# Mutating a nanobody against a YhcH/YjgK/YiaL family protein

Target, a YhcH/YjgK/YiaL family protein from the Bacteroidota/Chlorobiota group: MTFLGGHDLTTLEAGRHDIDGDRLYAIVADDSARDDVNPLEAHRAYIDVQLAVTGSFPVLWRPLETCTMLRADYAADSDIILYDDMPSSLILLEPGTALVLHPNDAHAPQPPDVAVRKIVFKVSVKL

Starting nanobody binder, numbered sequentially rather than by an antibody scheme: EVQLVESGGGLVQAGGSLRLSCVASGIDVRYSILAWYRQPPGNERDWVATIVVKYTRYADSVKGRFTVSRDNAKNTLYLQMNSLEPEDTATYYCWDTDNKIWGQGTLVTVSS

Computed backbone of the complex, before any changes:
């Protein structure tokens, strides 16, 4: 992936960075401690590759096929469906590690305890 | 090795309060999916409450009366039980969802 080799990830501007148009792009985000809780979400058009650049944050996970408590039905413009189901697993995503989330992976990145920089690569399932 | 040790159970009159503790080792309660279950005499274990990060969820039968919390520094999970009823009589267990580990339980008896 030439994007990772071509950039200092700690100094990239936050927001969307196109790598191959809508087929592959990155979202660079700086996130901080918050009191809110993110519900489980799933995507249909994209695979998420979530990377912790600085700091660590928890990602809640559950197999999509086991989700039964619909919170918000699928919205094509955001590529998001939301569920109120309890997670079955928690993954602590640490700096220099990545988590690959397929459309059948319901997941919820949670606010960190301390400020983090993260990158979400969006990889279209249609190539 | 993951271990969970509950304490704080006892005899209390209806309307009273108790606080249960679950001291954990081998995990970090901050980044664990932890729950309380209870087993009434002669019955199966019933889910009571779950905590994960800042998310909490309660069984309808205890909502508004019970509060789950944790102390990250002491690596301890708590269950504050208020307005206790005789139907709350049970052995209360701490549960680690990821590792599938039960504590040994602590008995709560609520007398009328």
């Amino acid at each position: 992936m030439t994007f990772l080799g071509g950039h200092d990830l700690t100094t990239l501007e936050a927001g969307r960075h196109d790598i191959d148009g809508d087929r592959l792009y990155a979202i660079v985000a700086d996130d901080s401690a918050r009191d809110d809780v993110n519900p489980l979400e799933a995507h249909r058009a994209y695979i998420d590759v979530q990377l912790a650049v600085t700091g660590s944050f928890p990602v809640l996970w559950r197999p999509l096929e086991t989700c039964t408590m619909l919170r918000a039905d699928y919205a094509a413009d955001s590529d998001i469906i939301l569920y109120d189901d309890m997670p079955s697993s928690l993954i602590l995503l640490e700096p220099g590690t990545a988590l690959v989330l397929h459309p059948n992976d319901a997941h919820a990145p949670q606010p960190p305890d301390v400020a983090v920089r993260k990158i979400v690569f969006k990889v279209s399932v249609k190539l | 090795e993951v271990q969970l040790v509950e304490s704080g159970g006892g005899l209390v009159q209806a309307g009273g309060s108790l606080r249960l503790s679950c001291v954990a080792s081998g995990i970090d309660v901050r980044y664990s999916i932890l729950a309380w279950y209870r087993q009434p005499p002669g019955n199966e274990r019933d889910w009571v409450a779950t905590i994960v990060v800042k998310y909490t969820r309660y069984a309808d039968s205890v909502k508004g009366r019970f509060t789950v919390s944790r102390d990250n520094a002491k690596n301890t999970l708590y269950l504050q039980m208020n307005s206790l009823e005789p139907e709350d009589t049970a052995t209360y267990y701490c549960w680690d969802t990821d590792n599938k580990i039960w504590g040994q339980g602590t008995l709560v008896t609520v007398s009328s």

All structures and binding effects here are model predictions, so experiments might show something different.

## 1. K100Q

Q: Does the binder mutation K100Q strengthen or weaken the predicted complex?

A: It does neither. Neither lysine nor glutamine at this CDR3 position keeps in contact with the target, which probably explains why the charge is dispensable. The starting design remains the parent, the best design so far and the basis of the next mutant.

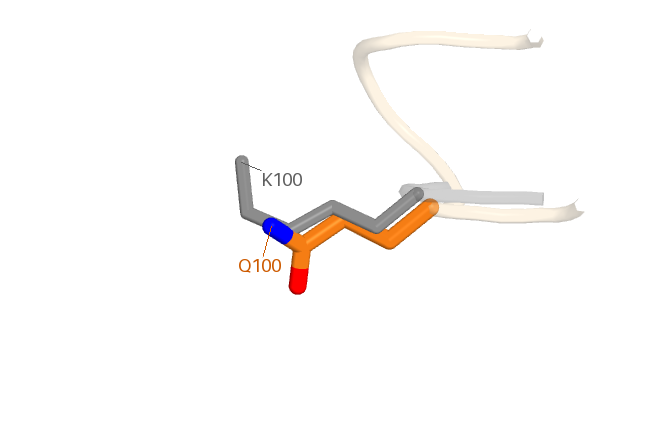
K100Q, with the old side chain gray and the new one orange; target residues, blue in close-ups, are too distant to appear here. The close-ups each come from a single predicted structure, whose polar contacts are dashed; the discussion ignores those that don't recur across predictions.

## 2. R57F

Q: Does predicted binding survive R57F intact?

A: Yes, intact. In the binder's CDR2, Arg57 rests against target Met86. Phenylalanine keeps that contact and adds target Pro87, while the binder's framework Trp47 also meets Met86. The added nonpolar contact brings no clear benefit, and the parent stays.

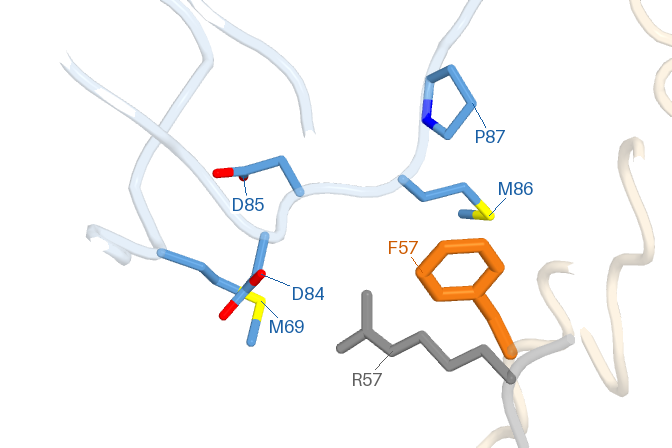
R57F beside target Met69, Asp84, Met86 and Pro87.

## 3. V53G

Q: I'm curious: does V53G leave the target bound more firmly than the parent does?

A: No, far less firmly in the prediction. The binder's Val53, in CDR2, lies against target Pro58 and Gln110, and with glycine the binder cannot be placed reliably. Removing the side chain may both empty that site and loosen the loop. Valine stays.

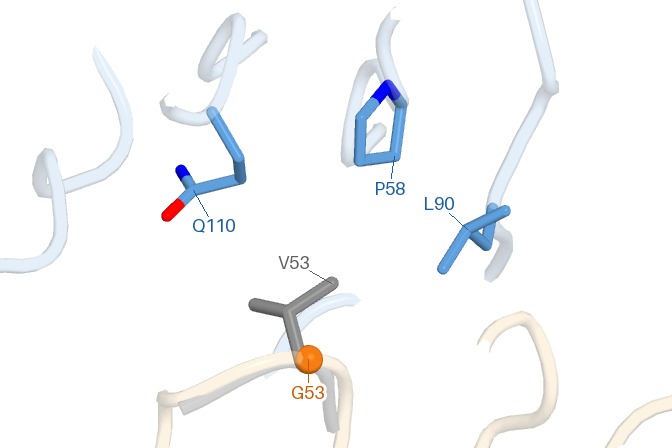
V53G with target Pro58, Leu90 and Gln110.

## 4. I33P and T97V

Q: Do I33P and T97V together strengthen or weaken the modelled complex?

A: They weaken it greatly and are dropped. The binder's Ile33, in CDR1, lies along target residues Pro87 to Leu90, while its Thr97, in CDR3, only grazes target Ser88. The mutant has no dependable bound arrangement. Proline may distort the backbone at a central contact, but the two effects cannot be separated.

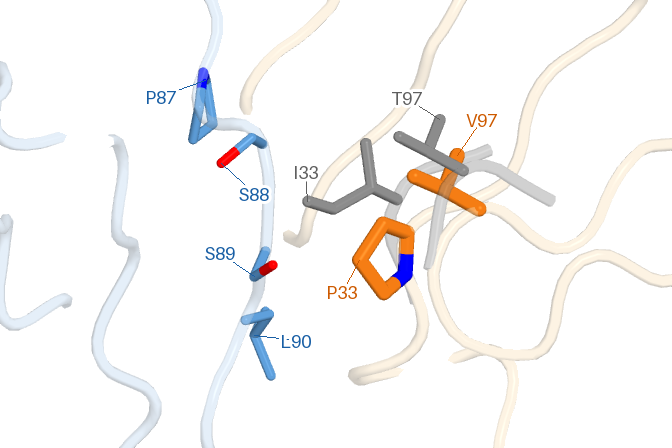
I33P and T97V with target Pro87, Ser88, Ser89 and Leu90.

## 5. V52I and D98K

Q: Does binding survive V52I and D98K intact?

A: No, it is predicted to weaken. In the binder's CDR2, Ile52 keeps valine's contact with target Pro87 and adds Leu60. In its CDR3, Lys98 gives up aspartate's hydrogen bonds to target Ser89 and the Leu90 backbone. Binder Ile33 also loses target Pro87. Either mutation could be responsible, and neither is kept.

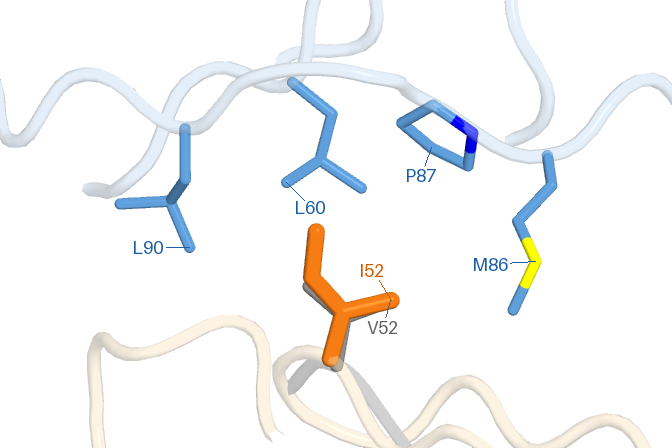
V52I among target Leu60, Met86, Pro87 and Leu90.

## 6. Y55S

Q: Would you expect Y55S to leave the target bound more firmly than the parent does?

A: Yes, more firmly, as computed. The binder's Tyr55, in CDR2, touches target Val37 and Met86 and hydrogen-bonds to the Asp84 backbone. The much smaller serine retains only Val37, so the contacts do not explain the gain. This mutant becomes the parent.

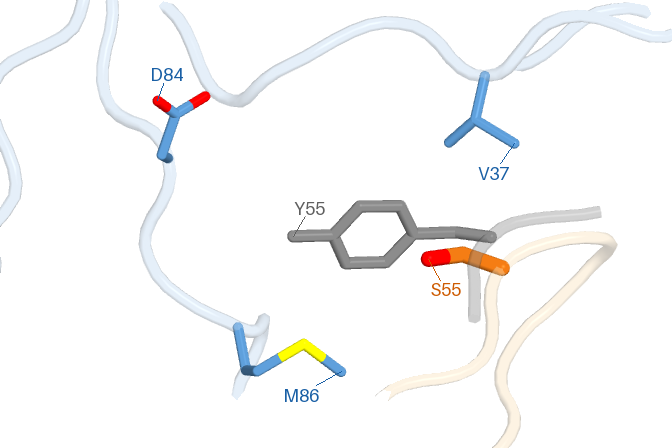
Y55S near target Val37, Asp84 and Met86.

## 7. V52L

Q: Does V52L strengthen or weaken the predicted complex?

A: It weakens it greatly. In this parent, binder Val52 touches target Leu60 and Pro87, as does leucine. However, binder Ile33 loses target Ser88, and binder Asp98 loses its hydrogen bond to the target's Leu90 backbone. Leucine's shape may nudge the neighbouring interface out of position. The parent is unchanged.

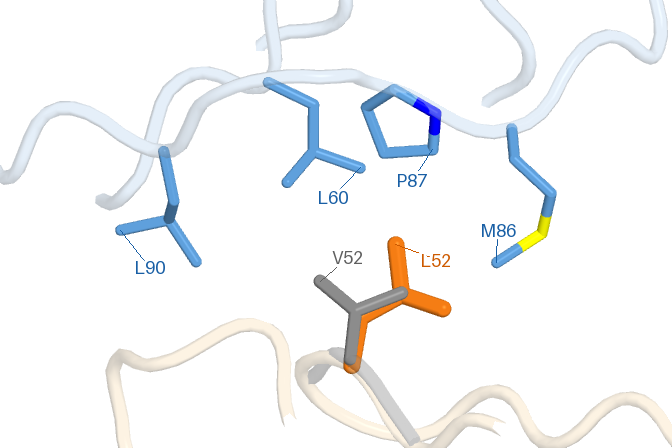
V52L with target Leu60, Met86, Pro87 and Leu90.

## 8. V52W

Q: Does modelled binding survive V52W intact?

A: Yes, and it improves. Binder Trp52 keeps target Leu60 and Pro87 and adds Met86, though binder Ser55 eases away from target Val37. Given the leucine result, the broad, flat ring probably suits this nonpolar patch through shape as well as hydrophobicity. V52W joins Y55S in the parent.

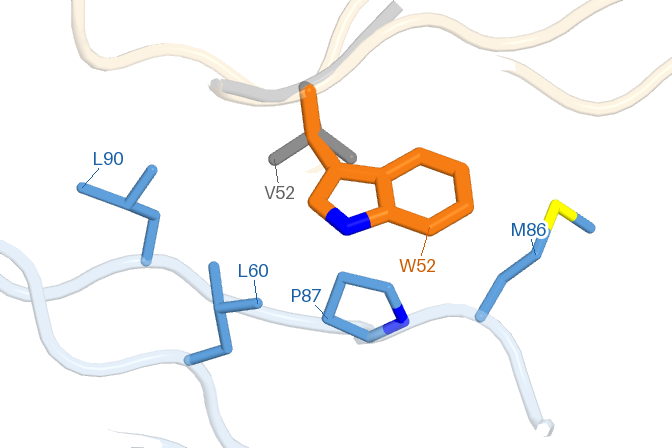
V52W with target Leu60, Met86, Pro87 and Leu90.

## 9. S55G and D98R

Q: Do S55G and D98R leave the target held more firmly than the parent does?

A: No, less firmly, the model predicts. Binder position 55 only brushes target Val37 either way. Binder Arg98 loses aspartate's hydrogen bonds to target Ser89 and Leu90, and binder Thr97 loses target Ser88. Those losses or glycine's flexibility could be the cause. Both mutations are discarded.

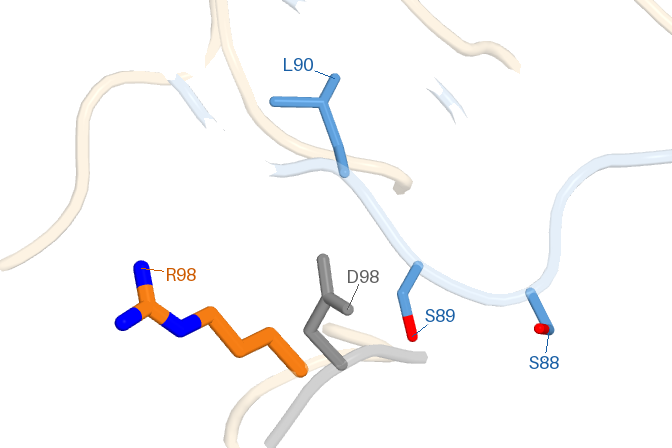
D98R beside target Ser88, Ser89 and Leu90.

## 10. V53I

Q: Does V53I strengthen or weaken the computed complex?

A: It does neither. Binder Val53 now only skims target Pro58, Leu60, Leu90 and Gln110. Isoleucine settles against Pro58 and Leu90, but a little more hydrocarbon apparently adds little here. The parent keeps valine.

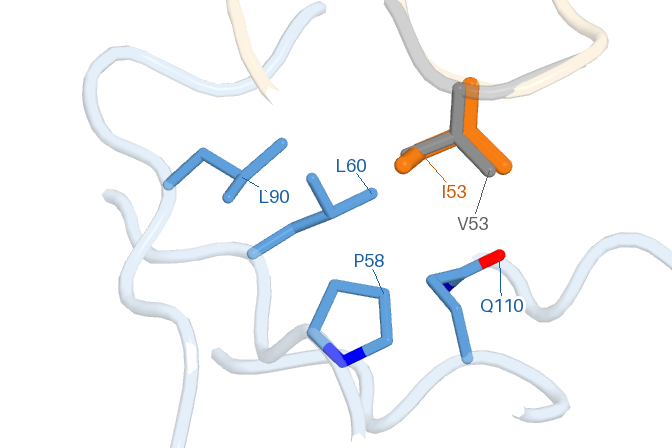
V53I among target Pro58, Leu60, Leu90 and Gln110.

## 11. V53Y and D98E

Q: Does predicted binding survive V53Y and D98E intact?

A: Yes, and it improves. Where valine made glancing contact, binder Tyr53 lies against target Pro58, Gln110 and Asp113. It hydrogen-bonds to the target's Pro111 and Asp113 backbones and to the Asp113 side chain. Binder Glu98 still touches target Ser89 and bonds to the Leu90 backbone, but lacks aspartate's hydrogen bond to Ser89.

Elsewhere, binder Tyr31 gains target Leu90, binder Lys54 forms a salt bridge with target Asp113, and binder Thr97 loses target Ser88. Tyrosine's ring and hydroxyl plausibly suit a site with both nonpolar and polar parts, although this pair cannot show which mutation earns the gain. Both enter the parent.

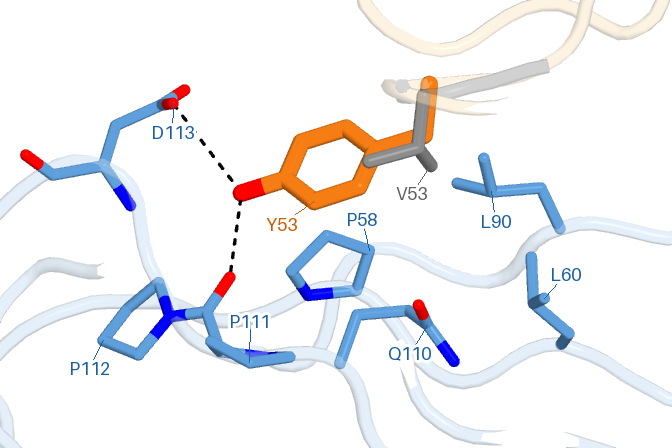
V53Y with target Pro58, Gln110, Pro111 and Asp113.

## 12. W52V and S55R

Q: I'd welcome your insight: do W52V and S55R leave the target bound more firmly than the parent does?

A: No, less firmly in the model. Binder Val52 keeps target Pro87 but loses Leu60 and Met86. Binder Ile33 and Trp47 lose target Leu90 and Met86, respectively. Binder Arg55 reaches further than serine, meeting target Val37 and Met86 and hydrogen-bonding to the Asp84 and Asp85 backbones. These additions apparently fail to compensate, and the parent stands.

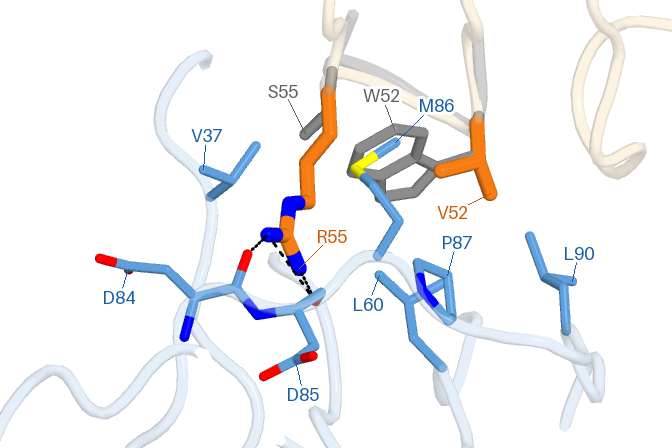
W52V and S55R with target Val37, Leu60 and Asp84 through Pro87.

## 13. W52V

Q: Does W52V alone strengthen or weaken the predicted complex?

A: It weakens it. Valine again gives up target Leu60 and Met86, and binder Ile33 again loses target Leu90. Removing the ring is thus costly even without S55R, supporting the idea that it usefully covers this patch. Tryptophan is retained.

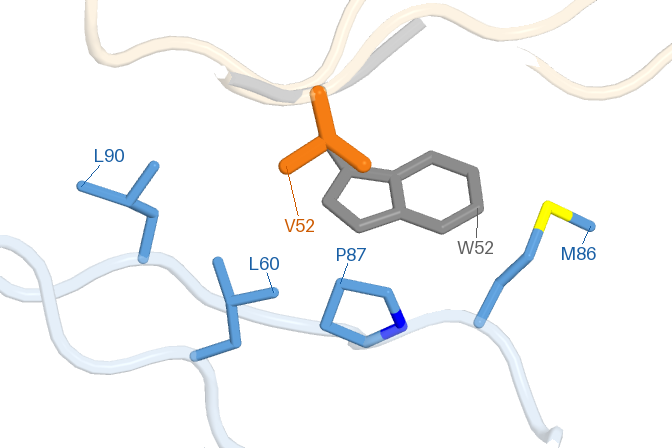
W52V near target Leu60, Met86, Pro87 and Leu90.

## 14. Y53R and R57K

Q: Does binding survive Y53R and R57K intact?

A: No, it is predicted to weaken sharply. Binder Arg53 keeps target Pro58 and the bond to the Pro111 backbone, adds Leu90 and loses Gln110. It replaces tyrosine's hydrogen bonds to target Asp113 with a salt bridge, while binder Lys54 loses its own bridge there, perhaps through competition. Binder Lys57 keeps target Met86 but lacks the hydrogen bond that arginine now makes to the target's Asp84 backbone. Either change may matter, and neither is kept.

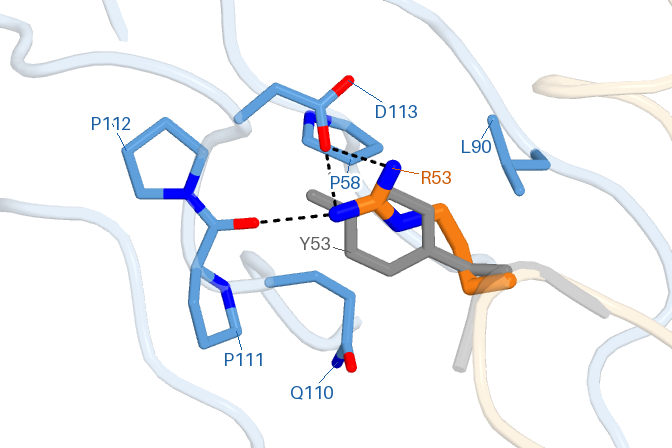
Y53R with target Pro58, Leu90, Pro111 and Asp113.

## 15. R57Y

Q: Does R57Y leave the target bound more firmly than the parent does?

A: No, far less firmly, as modelled. Binder Tyr57 still touches target Met86 but loses the hydrogen bond to the Asp84 backbone. Phenylalanine is tolerated in mutant 2, whose parent lacks that bond, so arginine may have become important as the interface changed. Arginine stays.

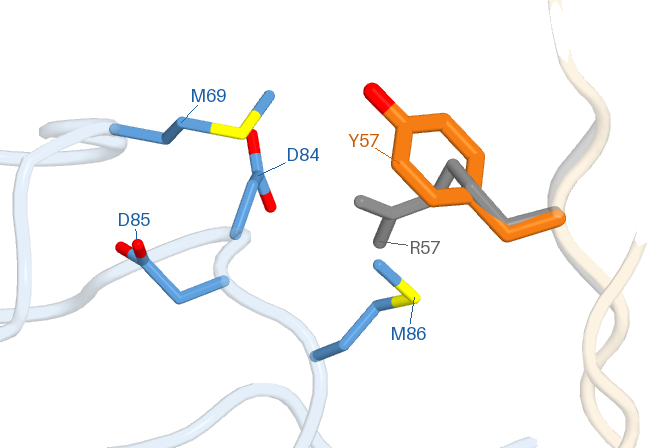
R57Y beside target Met69, Asp84, Asp85 and Met86.

## 16. E98K

Q: Does E98K strengthen or weaken the computed complex?

A: It does neither. Binder Lys98 loses glutamate's contact with target Ser89 and its bond to the Leu90 backbone, so these appear dispensable in this parent. That cautions against blaming position 98 alone for mutants 5 and 9. The parent keeps glutamate.

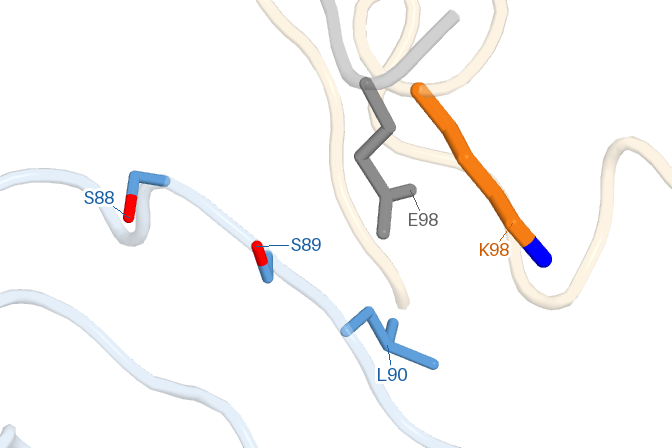
E98K near target Ser88, Ser89 and Leu90.

## 17. W52R

Q: Does predicted binding survive W52R intact?

A: No, it weakens greatly. Binder Arg52 keeps target Met86 and Pro87 but loses Leu60. Binder Ile33 and Trp47 lose target Ser88 and Met86, respectively, although binder Ser55 regains target Val37. A flexible, charged side chain is probably a poor substitute for a ring on this nonpolar surface. The mutation is dropped.

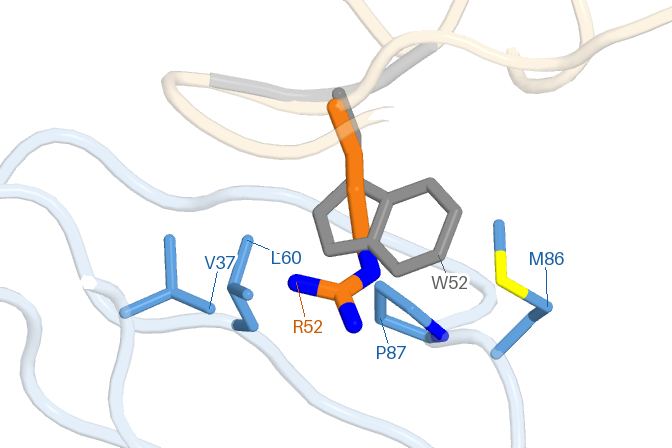
W52R with target Val37, Leu60, Met86 and Pro87.

## 18. Y31F

Q: I'm curious whether Y31F leaves the target bound more firmly than the parent does.

A: No, about as firmly in the prediction. At this CDR1 position of the binder, both rings touch target Pro58, Leu90 and Leu92. The hydroxyl seems unnecessary against these nonpolar neighbours. The parent retains tyrosine.

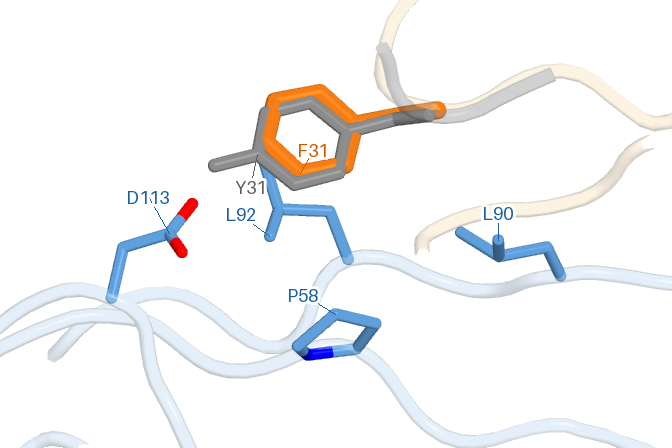
Y31F among target Pro58, Leu90, Leu92 and Asp113.

## 19. Y53E

Q: Does Y53E strengthen or weaken the modelled complex?

A: It weakens it. Binder Glu53 keeps only target Pro58, losing Gln110 and the hydrogen bonds to Pro111 and Asp113. Glutamate lacks tyrosine's ring and donor hydroxyl, and target Asp113 may repel its charge. Tyrosine stays.

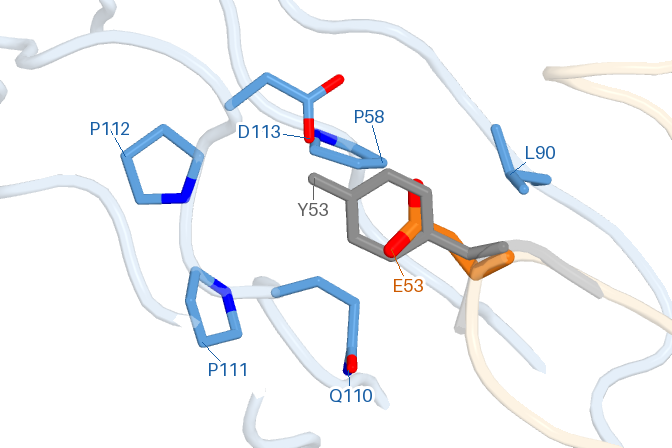
Y53E with target Pro58, Gln110, Pro111 and Asp113.

## What the predictions favor

The best design carries V52W, V53Y, Y55S and D98E. It is predicted to bind far better than the starting nanobody, with a confidently modelled interface.

Final sequence: EVQLVESGGGLVQAGGSLRLSCVASGIDVRYSILAWYRQPPGNERDWVATIWYKSTRYADSVKGRFTVSRDNAKNTLYLQMNSLEPEDTATYYCWDTENKIWGQGTLVTVSS

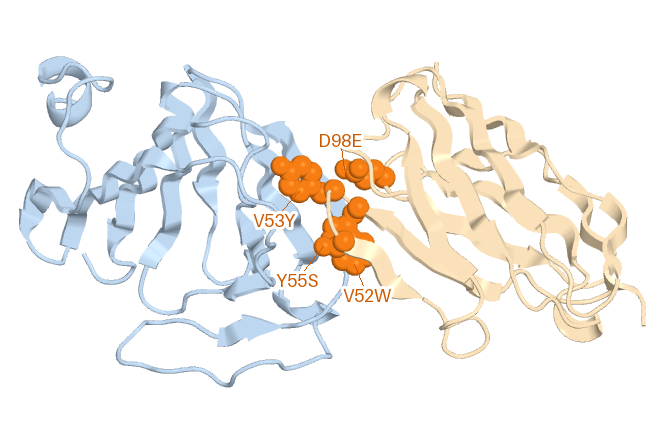
The whole final complex, with the target pale blue, the binder pale orange and side chains that differ from the start as orange spheres.

The predictions favor an interface centred on the binder's CDR2. At position 52 they prefer tryptophan, spanning target Leu60, Met86 and Pro87. At 53 they prefer tyrosine, which rests on target Pro58 and hydrogen-bonds to the loop containing Pro111 and Asp113. In this setting, binder position 57 does best with arginine, bonded to the target's Asp84 backbone. Serine is favored over tyrosine at binder position 55 despite making less contact.

Around this core, binder Ile33 follows target Pro87 to Leu90, and either tyrosine or phenylalanine at binder position 31 covers target Pro58, Leu90 and Leu92. Binder Trp47 and Thr50 meet target Met86, while binder Lys54 reaches target Arg34, Asp35 and Asp113, though no mutant tests these binder residues. CDR3 looks more tolerant, with single changes at 98 and 100 making little predicted difference.

In the binder, the predictions argue against leucine, arginine or a return to valine at 52, glycine or glutamate at 53, and tyrosine at 57. They also disfavor I33P with T97V and Y53R with R57K, each tested only as a pair. Overall, they favor aromatic rings that fit the target's nonpolar patches, with hydrogen-bond donors at binder positions 53 and 57 facing the acidic loops alongside.